# Design review of a minibinder against an AMIN domain-containing protein

The binder covers a face of β-strands on an AMIN domain-containing protein from Bdellovibrionota. This surface mixes aromatic and aliphatic side chains with several aspartates, and loops border it. The binder, 64 residues long, meets it with helices 2 and 3 and the loop between them.

Target sequence: MMRLLFITLLMSLPVLAQNLMEERIWKVAPRKKSIFLDSGVFHHNSDLRNAAITSVRSSATPGQGYERVVIDFNSASIPKIYGHISPKDQKITVDFFGASIGTSQPQLKSSKNVKTIDFINVDGKSITMDLSMKGKASFDIFYLENPGRLVIDIR

Starting binder: DMYEELAEFLELLKEKYERVRDPEKKEKIKDLIEIVEALMKRAKMGRLRESEVEDFREVVEEVL

Backbone model:
């Protein structure tokens, strides 16, 4: 990169590369974008409070190329979310703010990619979901509404 | 110490929140404050991993 272009063109050429390299938090999209992440953090901003997790489901259709995990909520949208993808630990951890889960915690009967799922009630006001993976994985994460669903496509 | 590092970030974020005027950036900092408070709670429970702190540090340093 030329110093003169960086100094004189701060807003044109370097912004294209810097924007991609400077994104530290991936925003959860309101539709599937088929962008699979193998590391990093993601966030969804929401004012929703008192969302209840009602179920967790998984499916894998032959030829689809990914397994789909869906977290269902009893609300029209999803709550605020902070998530972390760790390749080192082979885990994805999701914090759901202003969320609850019933006394019967959802389980995945079997999954191609998920080894275990664990729900942790934190301070009575938020839920942490830990997904341990059977191996290396990447994640396409988005949400749907009416009703609220967080979707994690695993490949 | 993960808890103490996060507590330092919380303090810095609160100070930054008071100085920032851009509403969109101010809201982002407010979200980070809520996140770091949640990570601190999981640290107290022994349910926070070093990789989570490492990646959160990169997010916060971009904002500070």
């Amino acid at each position: 990169m030329m110093r003169l272009l960086f100094i004189t063109l701060l807003m044109s050429l370097p912004v294209l590369a810097q924007n991609l390299m400077e994104e530290r938090i991936w925003k959860v999209a309101p539709r599937k974008k088929s962008i699979f992440l193998d590391s990093g953090v993601f966030h969804h901003n929401s004012d929703l409070r008192n969302a209840a997790i009602t179920s967790v489901r998984s499916s894998a259709t032959p030829g689809q190329g990914y397994e789909r995990v869906v977290i269902d909520f009893n609300s029209a949208s999803i709550p605020k979310i902070y998530g972390h993808i760790s390749p080192k630990d082979q885990k994805i951890t999701v914090d759901f703010f202003g969320a609850s889960i019933g006394t019967s915690q959802p389980q995945l009967k079997s999954s191609k990619n998920v080894k275990t799922i664990d729900f942790i009630n934190v301070d009575g006001k938020s839920i942490t979901m830990d997904l341990s993976m059977k191996g290396k994985a990447s994640f396409d994460i988005f949400y749907l509404e009416n009703p609220g669903r967080l979707v994690i496509d695993i490949r | 110490d993960m808890y103490e590092e996060l507590a330092e970030f919380l303090e810095l974020l609160k100070e930054k929140y008071e100085r920032v005027r851009d509403p969109e950036k101010k809201e982002k900092i407010k979200d980070l404050i809520e996140i770091v408070e949640a990570l601190m709670k999981r640290a107290k429970m022994g349910r926070l991993r070093e990789s989570e702190v490492e990646d959160f540090r990169e997010v916060v340093e971009e904002v500070l």

All structures and binding effects described here are predicted by computation, and none is an experimental result. Every change is in the binder, and each variant is built on and compared with the working design, meaning the best so far.

1. Glu27Leu/Glu62Arg replaces two glutamates: Glu27 grazes target Asn45, and Glu62 forms a salt bridge with target Arg24. The predicted effect on binding is about neutral, and the working design stays. Leu27 has no lasting contact, while Arg62 rests against target Leu20. The Arg24 bridge therefore appears dispensable.

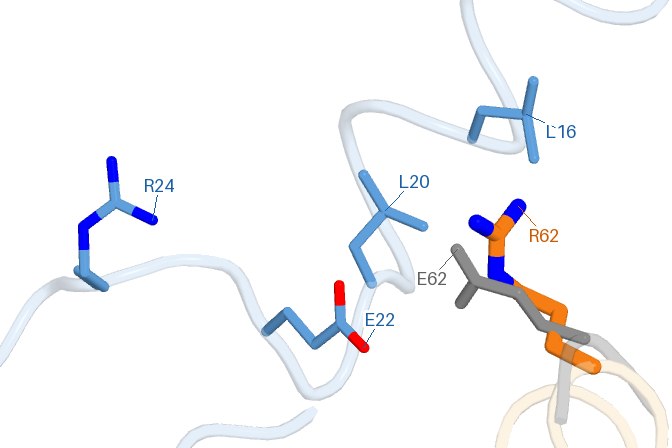
Glu62Arg near target Leu20 and Arg24, with the old side chain gray, the new one orange and target residues blue. Dashes in these pictures mark polar contacts in a single prediction; the text follows the consensus of the predictions, so the two can differ.

2. Arg42Tyr/Arg49Phe exchanges two arginines for aromatics. Arg42 pairs with target Asp95 and lies against Val122 and Thr128; Arg49, in the binder's loop, pairs with target Asp89 and Asp130. This sequence is predicted to bind far more loosely and is dropped. No reliable pose emerges. Losing two positive charges opposite aspartates is a plausible cause, though neither change is tested alone.

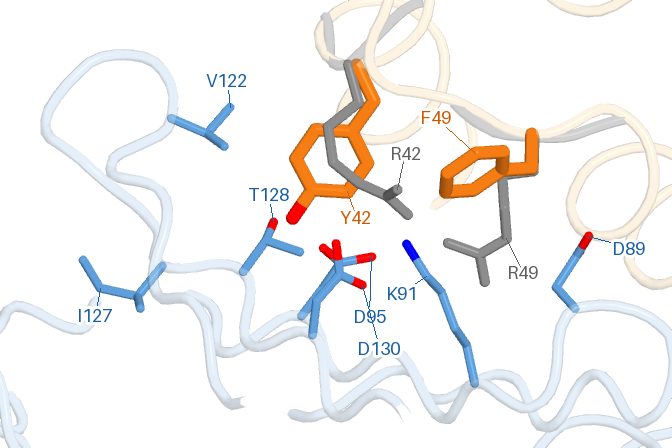
Arg42Tyr/Arg49Phe laid onto the earlier pose, with target Asp89, Asp95 and Asp130.

3. Glu34Ile/Arg42Ser alters Glu34, which bridges to target Lys80 and touches Phe97, along with the arginine facing target Asp95. The pair is expected to lower affinity sharply and is not kept. The binder cannot be placed with confidence, perhaps because helix 2 gives up two salt bridges at once.

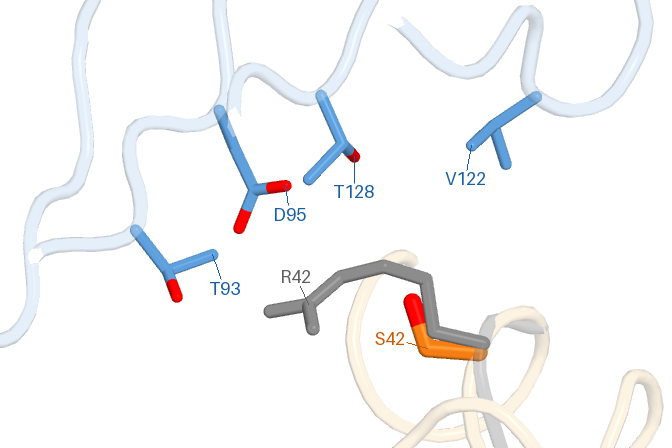
Arg42Ser laid onto the earlier pose, with target Asp95, Val122 and Thr128.

4. Met45Ile/Glu58Ile replaces Met45, which leans on target Val122, and Glu58, which skims target Arg24. The variant shows essentially unchanged predicted binding and is not adopted. Ile45 keeps the Val122 contact, although binder Lys41 loses its own, and Ile58 finds no steady partner. Either hydrophobic side chain seems adequate at position 45.

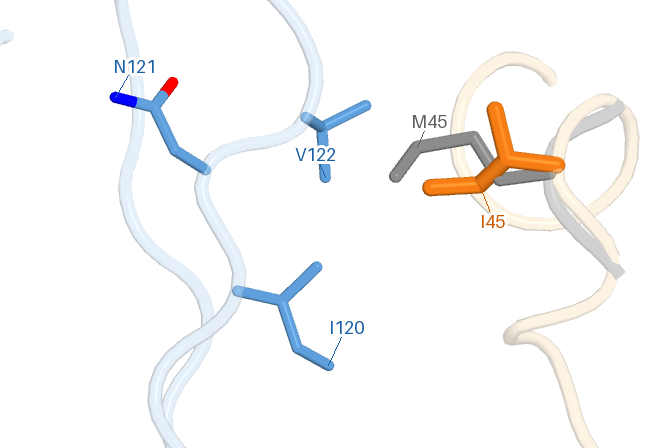
Met45Ile beside target Ile120, Asn121 and Val122.

5. Leu39Arg/Arg47Trp changes Leu39, just within reach of target Tyr82 and Asp95, and Arg47, which bridges to target Asp118 and Asp130 and lies on Ile120. The modelled effect is strongly detrimental, so neither stays. Arg39 gains a bridge to Asp95 and Trp47 still covers Ile120, but binder Asp31 and Ser51 lose hydrogen bonds. The new bridge apparently cannot replace the loop's pairing with two aspartates.

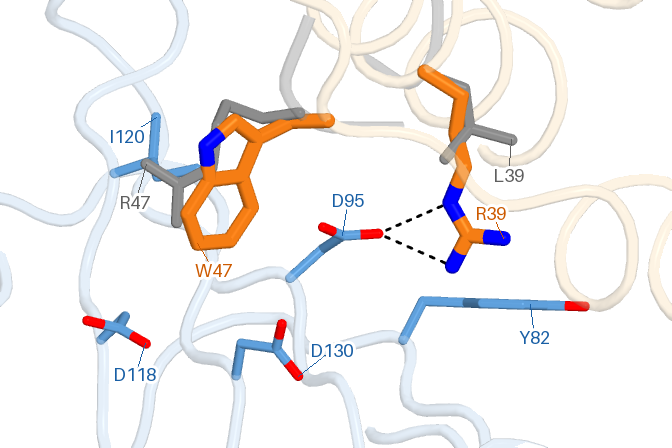
Leu39Arg/Arg47Trp with target Tyr82, Asp95, Asp118, Ile120 and Asp130.

6. Glu34Met/Lys41Glu alters the partners of target Lys80 and Asp123, respectively; Lys41 also touches target Val122. The sequence is computed to bind more loosely and is set aside. Met34 lies against target His43 and Lys80, Glu41 holds no contact, and the pose shifts, adding contacts with target Met21 and Ile25. Both lost bridges may contribute, as may repulsion between Glu41 and Asp123.

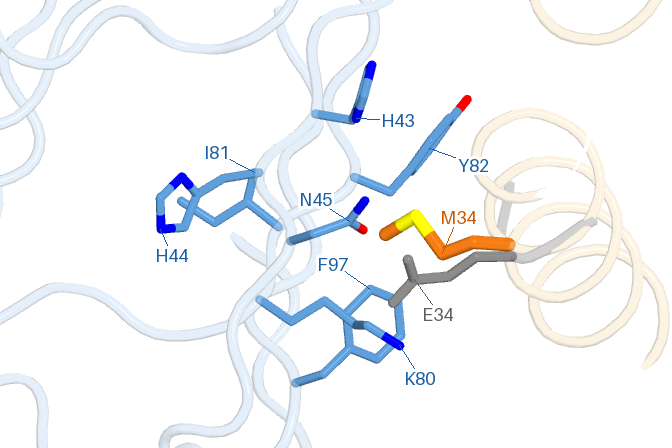
Glu34Met near target His43, Lys80 and Phe97, with the old binder laid onto the new pose.

7. Arg42Leu/Glu62His replaces the residues that bridge to target Asp95 and Arg24. These changes are expected to lower affinity greatly and are discarded. The prediction yields no dependable pose. Since variant 1 tolerates losing the Arg24 bridge, suspicion falls on position 42, where leucine offers a nonpolar surface but no charge.

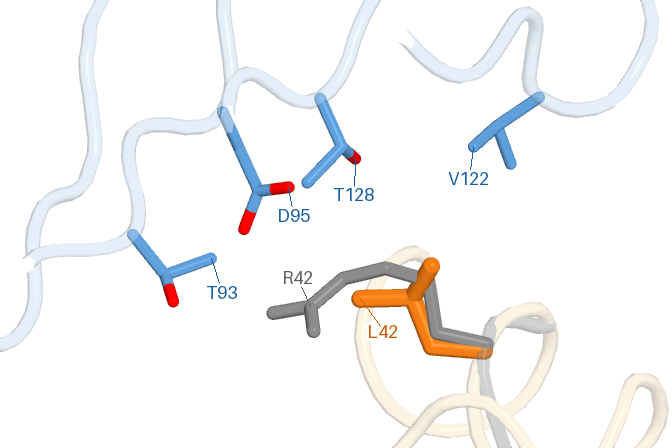
Arg42Leu laid onto the earlier pose, with target Asp95, Val122 and Thr128.

8. Asp31Trp/Glu62Asp shortens the partner of target Arg24 and replaces Asp31, which touches target His43, hydrogen-bonds to Asn45 and pairs with Lys80. The variant shows about the same modelled binding, and the working design stands. Asp62 preserves its bridge. Trp31 hydrogen-bonds to His43 and spreads over target Lys80, Ile81, Tyr82 and Phe97, so the ring's broad contact may offset the lost polar interactions.

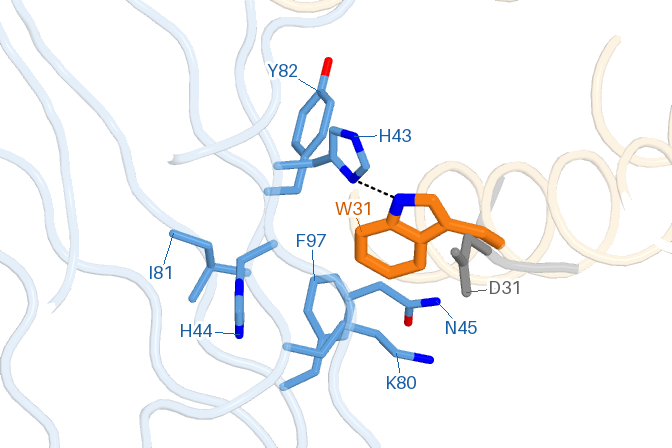
Asp31Trp among target His43, Lys80, Ile81, Tyr82 and Phe97.

9. Glu52Thr/Glu58Ala changes two residues of helix 3: Glu52 sits against target His84, and Glu58 only brushes target Arg24. The predicted effect is severely detrimental, and the pair is dropped. With no trustworthy pose, contacts cannot explain the loss. Position 58 accepts isoleucine in variant 4, making Glu52Thr the likelier cause.

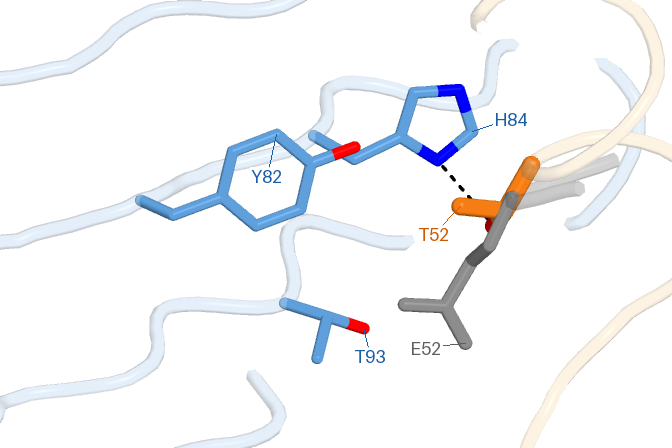
Glu52Thr with target Tyr82, His84 and Thr93.

10. Asp31Asn/Arg49Ala neutralizes the aspartate facing target Lys80 and truncates Arg49, which, besides bridging to two aspartates, hydrogen-bonds to target Thr93 and lies along Lys91. The sequence is predicted to bind more loosely and is not retained. Asn31 makes only a hydrogen bond to Lys80, and Ala49 scarcely reaches target Asp89. Lost charge pairing and lost bulk could both matter.

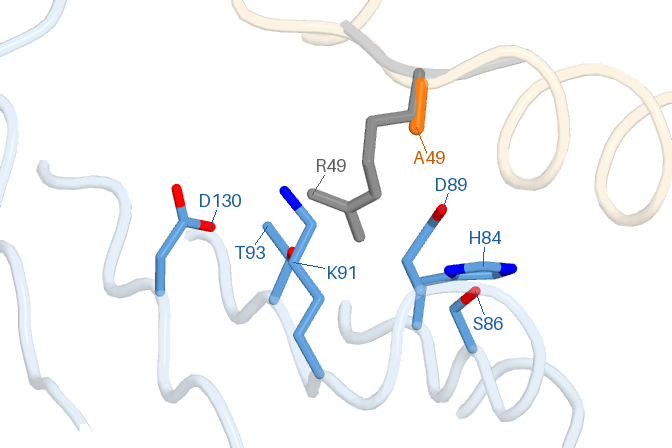
Arg49Ala with target Asp89, Lys91, Thr93 and Asp130.

11. Asp31Gln/Glu62Gln puts amides in place of the acids paired with target Lys80 and Arg24. This is expected to lower affinity and is not carried forward. Gln31 merely rests on target Asn45, and Gln62 has no persistent contact. Given variant 1, the cost more likely arises at position 31, where glutamine supplies neither a charge nor a broad ring.

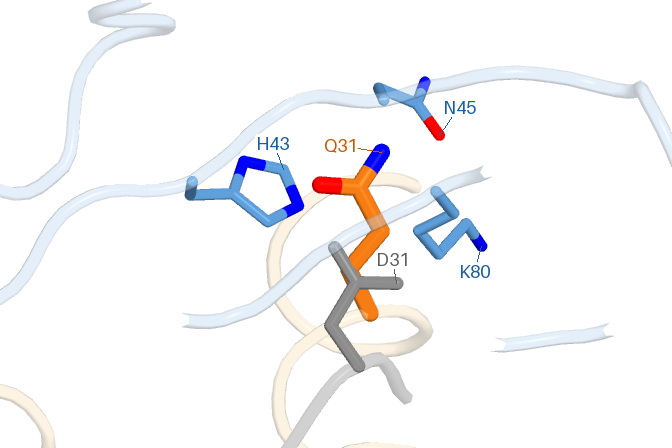
Asp31Gln beside target His43, Asn45 and Lys80.

12. Glu34Gly/Glu58Phe removes the side chain that engages target Lys80 and Phe97, and replaces the one skimming target Arg24. The variant shows much poorer predicted binding and is dropped. Phe58 settles against Arg24, but Gly34 hardly meets Lys80. Binder Asp31 trades its Lys80 bridge for one to target Lys27, and binder Lys41 no longer lies against target Val122 and Asp123. Glycine may loosen helix 2 as well as removing a charge.

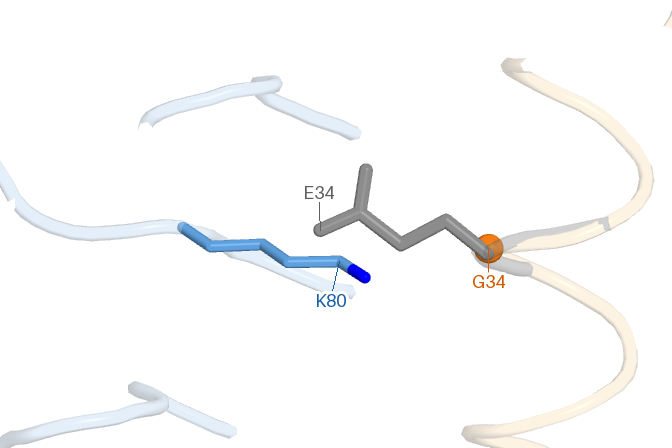
Glu34Gly and target Lys80, with the old binder laid onto the new pose.

13. Asp55Gln/Phe56Met changes Asp55, hydrogen-bonded to target His84, and Phe56, in marginal contact with target Tyr82. The computed effect is strongly detrimental, and neither is kept. Gln55 still bonds to His84 and reaches target Gly40, while Met56 meets Tyr82, so local contacts do not explain the result. Binder Glu34, Arg42 and Ser51 each lose contact, suggesting that the whole binder seats less well.

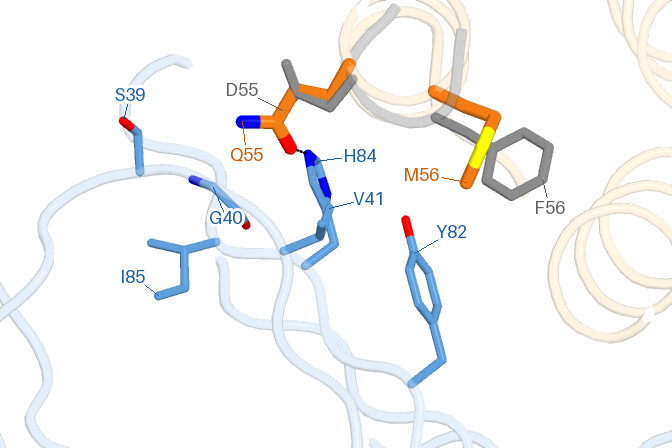
Asp55Gln/Phe56Met with target Gly40, Tyr82 and His84.

14. Ile35Val/Arg49Leu trims Ile35, which lies on target Tyr82, and replaces the arginine that pairs with target Asp89 and Asp130 close to the positive Lys91. The sequence is predicted to bind more tightly and becomes the working design. Val35 touches target Tyr82 and Phe97, and Leu49 fits against Asp89 and Lys91. Binder Asp31 leaves target His43 and gains a backbone hydrogen bond with Lys80. Leucine may relieve charge repulsion while keeping bulk that alanine lacks, though Val35 could share the credit.

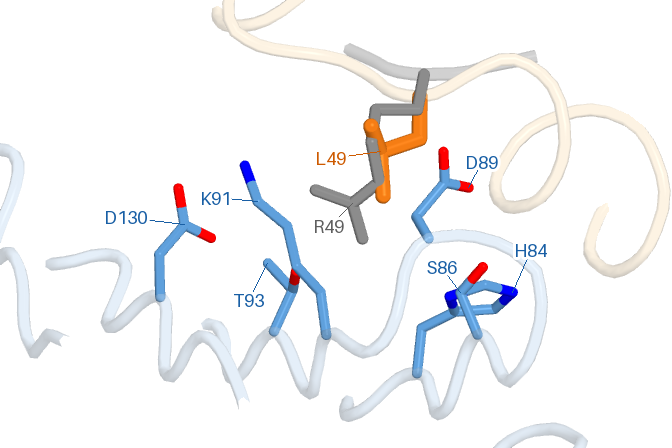
Arg49Leu with target Asp89, Lys91, Thr93 and Asp130.

15. Arg42Glu/Glu62Gln reverses the charge of Arg42, which bridges to target Asp95 and here hydrogen-bonds to Thr128, and alters Glu62, now only grazing target Arg24. The pair is expected to lower affinity steeply and is discarded. No pose is predicted with confidence. A carboxylate facing Asp95 would plausibly turn attraction into repulsion.

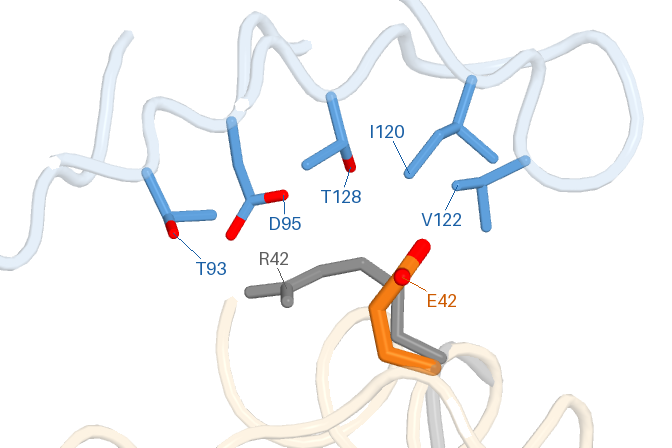
Arg42Glu laid onto the earlier pose, with target Asp95, Val122 and Thr128.

16. Leu49Ala/Ser51Thr shrinks the leucine lying on target Asp89 and Lys91 and enlarges Ser51, which hydrogen-bonds to target His84, Ser86 and Asp89. The variant shows poorer modelled binding and is not adopted. Ala49 retains only a faint contact with Asp89. Thr51 keeps the His84 and Asp89 bonds and touches target Lys88, but loses Ser86. As in variant 10, alanine looks too small, although the missing hydrogen bond may also count.

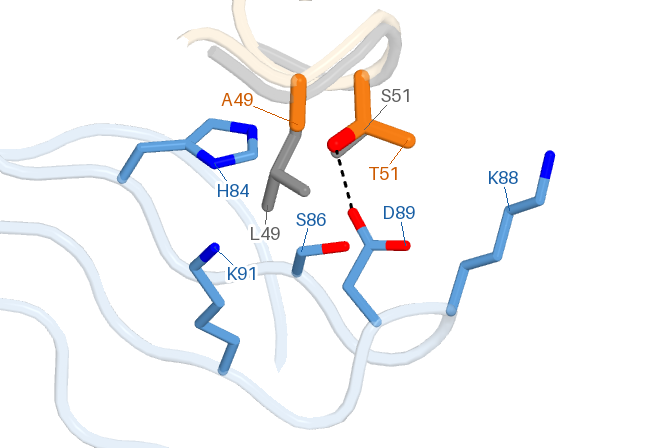
Leu49Ala/Ser51Thr with target His84, Ser86, Lys88, Asp89 and Lys91.

17. Ala38Asn/Glu58Lys changes Ala38, which sits on target Phe97, and Glu58, which now has no stable contact. The predicted effect is favorable, and this becomes the working design. Asn38 stays on Phe97 and adds hydrogen bonds to target Asp95 and Ser126, while Lys58 finds no regular partner. The new bonds are the likelier source of the gain, but a longer-range effect of the charge reversal cannot be excluded.

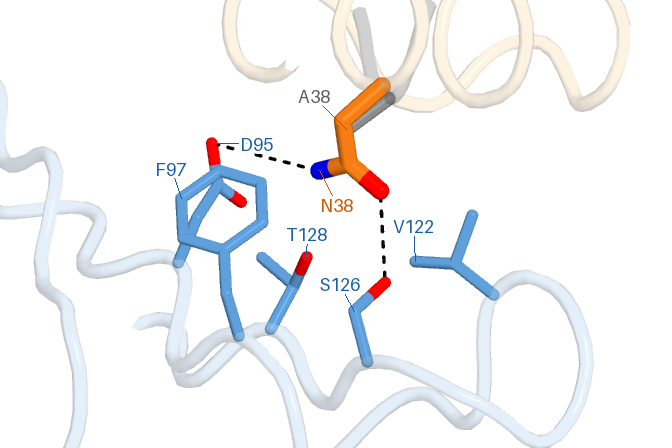
Ala38Asn with target Asp95, Phe97 and Ser126.

18. Asp31Phe/Leu32Val replaces Asp31, bonded to target Asn45 and Lys80, and Leu32, which makes no sustained target contact. The sequence is predicted to bind about as tightly, so the working design stays. Phe31 lies against target His43 and Lys80, Val32 remains unengaged, and binder Met45 gains contact with target Ile120. As with tryptophan, an aromatic ring seems a fair exchange for the aspartate's polar bonds.

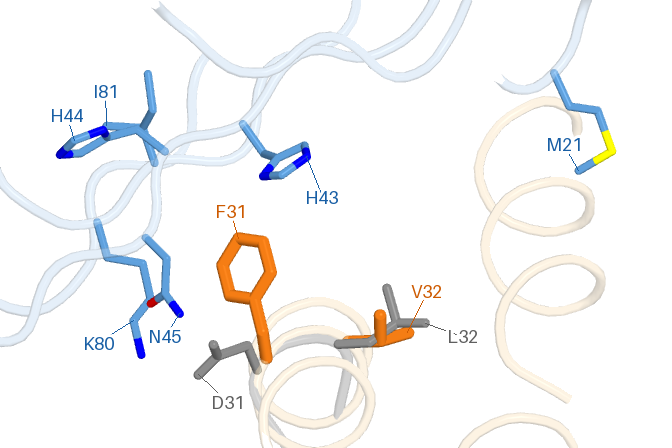
Asp31Phe/Leu32Val with target His43, Asn45 and Lys80.

19. Asp31Glu/Arg42Asn lengthens the acid facing target Asn45 and Lys80 and replaces the arginine paired with target Asp95. These changes are expected to lower affinity greatly and are not kept. Glu31 touches Lys80 without a salt bridge, Asn42 only hydrogen-bonds to target Thr128, and binder Arg47 loses its bridge to target Asp118. The result fits a need for Arg42, though Glu31 may add to the loss.

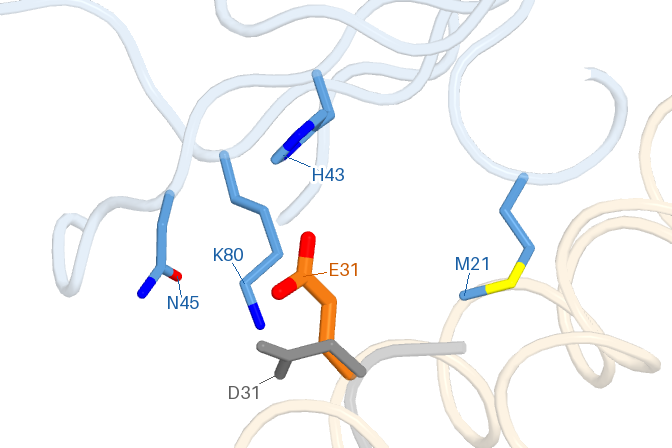
Asp31Glu with target His43, Asn45 and Lys80.

The best design overall is variant 17, which carries Ile35Val/Ala38Asn/Arg49Leu/Glu58Lys. It is predicted to bind better than the starting binder, and its interface is modelled with confidence.

Final binder: DMYEELAEFLELLKEKYERVRDPEKKEKIKDLIEVVENLMKRAKMGRLLESEVEDFRKVVEEVL

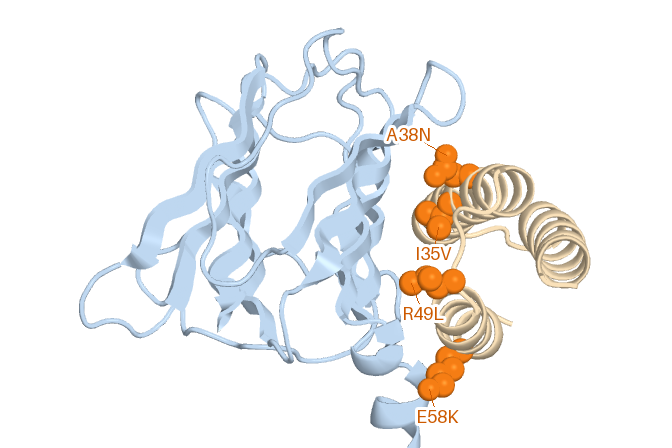
The final complex, with the target pale blue, the binder pale orange and the side chains that differ from the start as orange spheres.

The predictions favor a binder that meets the target's aspartates with long, positive side chains: Arg42 at target Asp95, Arg47 at target Asp118 and Asp130, and Lys41 at target Asp123. Each also covers nonpolar surface on target Ile120 or Val122. The case is strongest for Arg42, since every variant lacking it fares far worse, although changes always come in pairs and single-residue assignments remain inferences.

Around target Tyr82 and Phe97, the favored binder has a compact hydrophobic Val35, an Asn38 that reaches nearby polar groups, and Glu34 paired with target Lys80. Binder position 49 appears to suit a medium, uncharged hydrophobic residue such as leucine. On helix 3, the predictions favor keeping Ser51, Glu52 and Asp55 around target His84, and Phe56 on target Tyr82.

There is apparent latitude at binder position 31 for aspartate or an aromatic, at 45 for methionine or isoleucine, and at the peripheral positions 58 and 62. The predictions weigh against removing or reversing the charges at binder positions 34, 41, 42 and 47, placing an amide at 31, shrinking 49 to alanine, or disturbing the residues that surround target His84.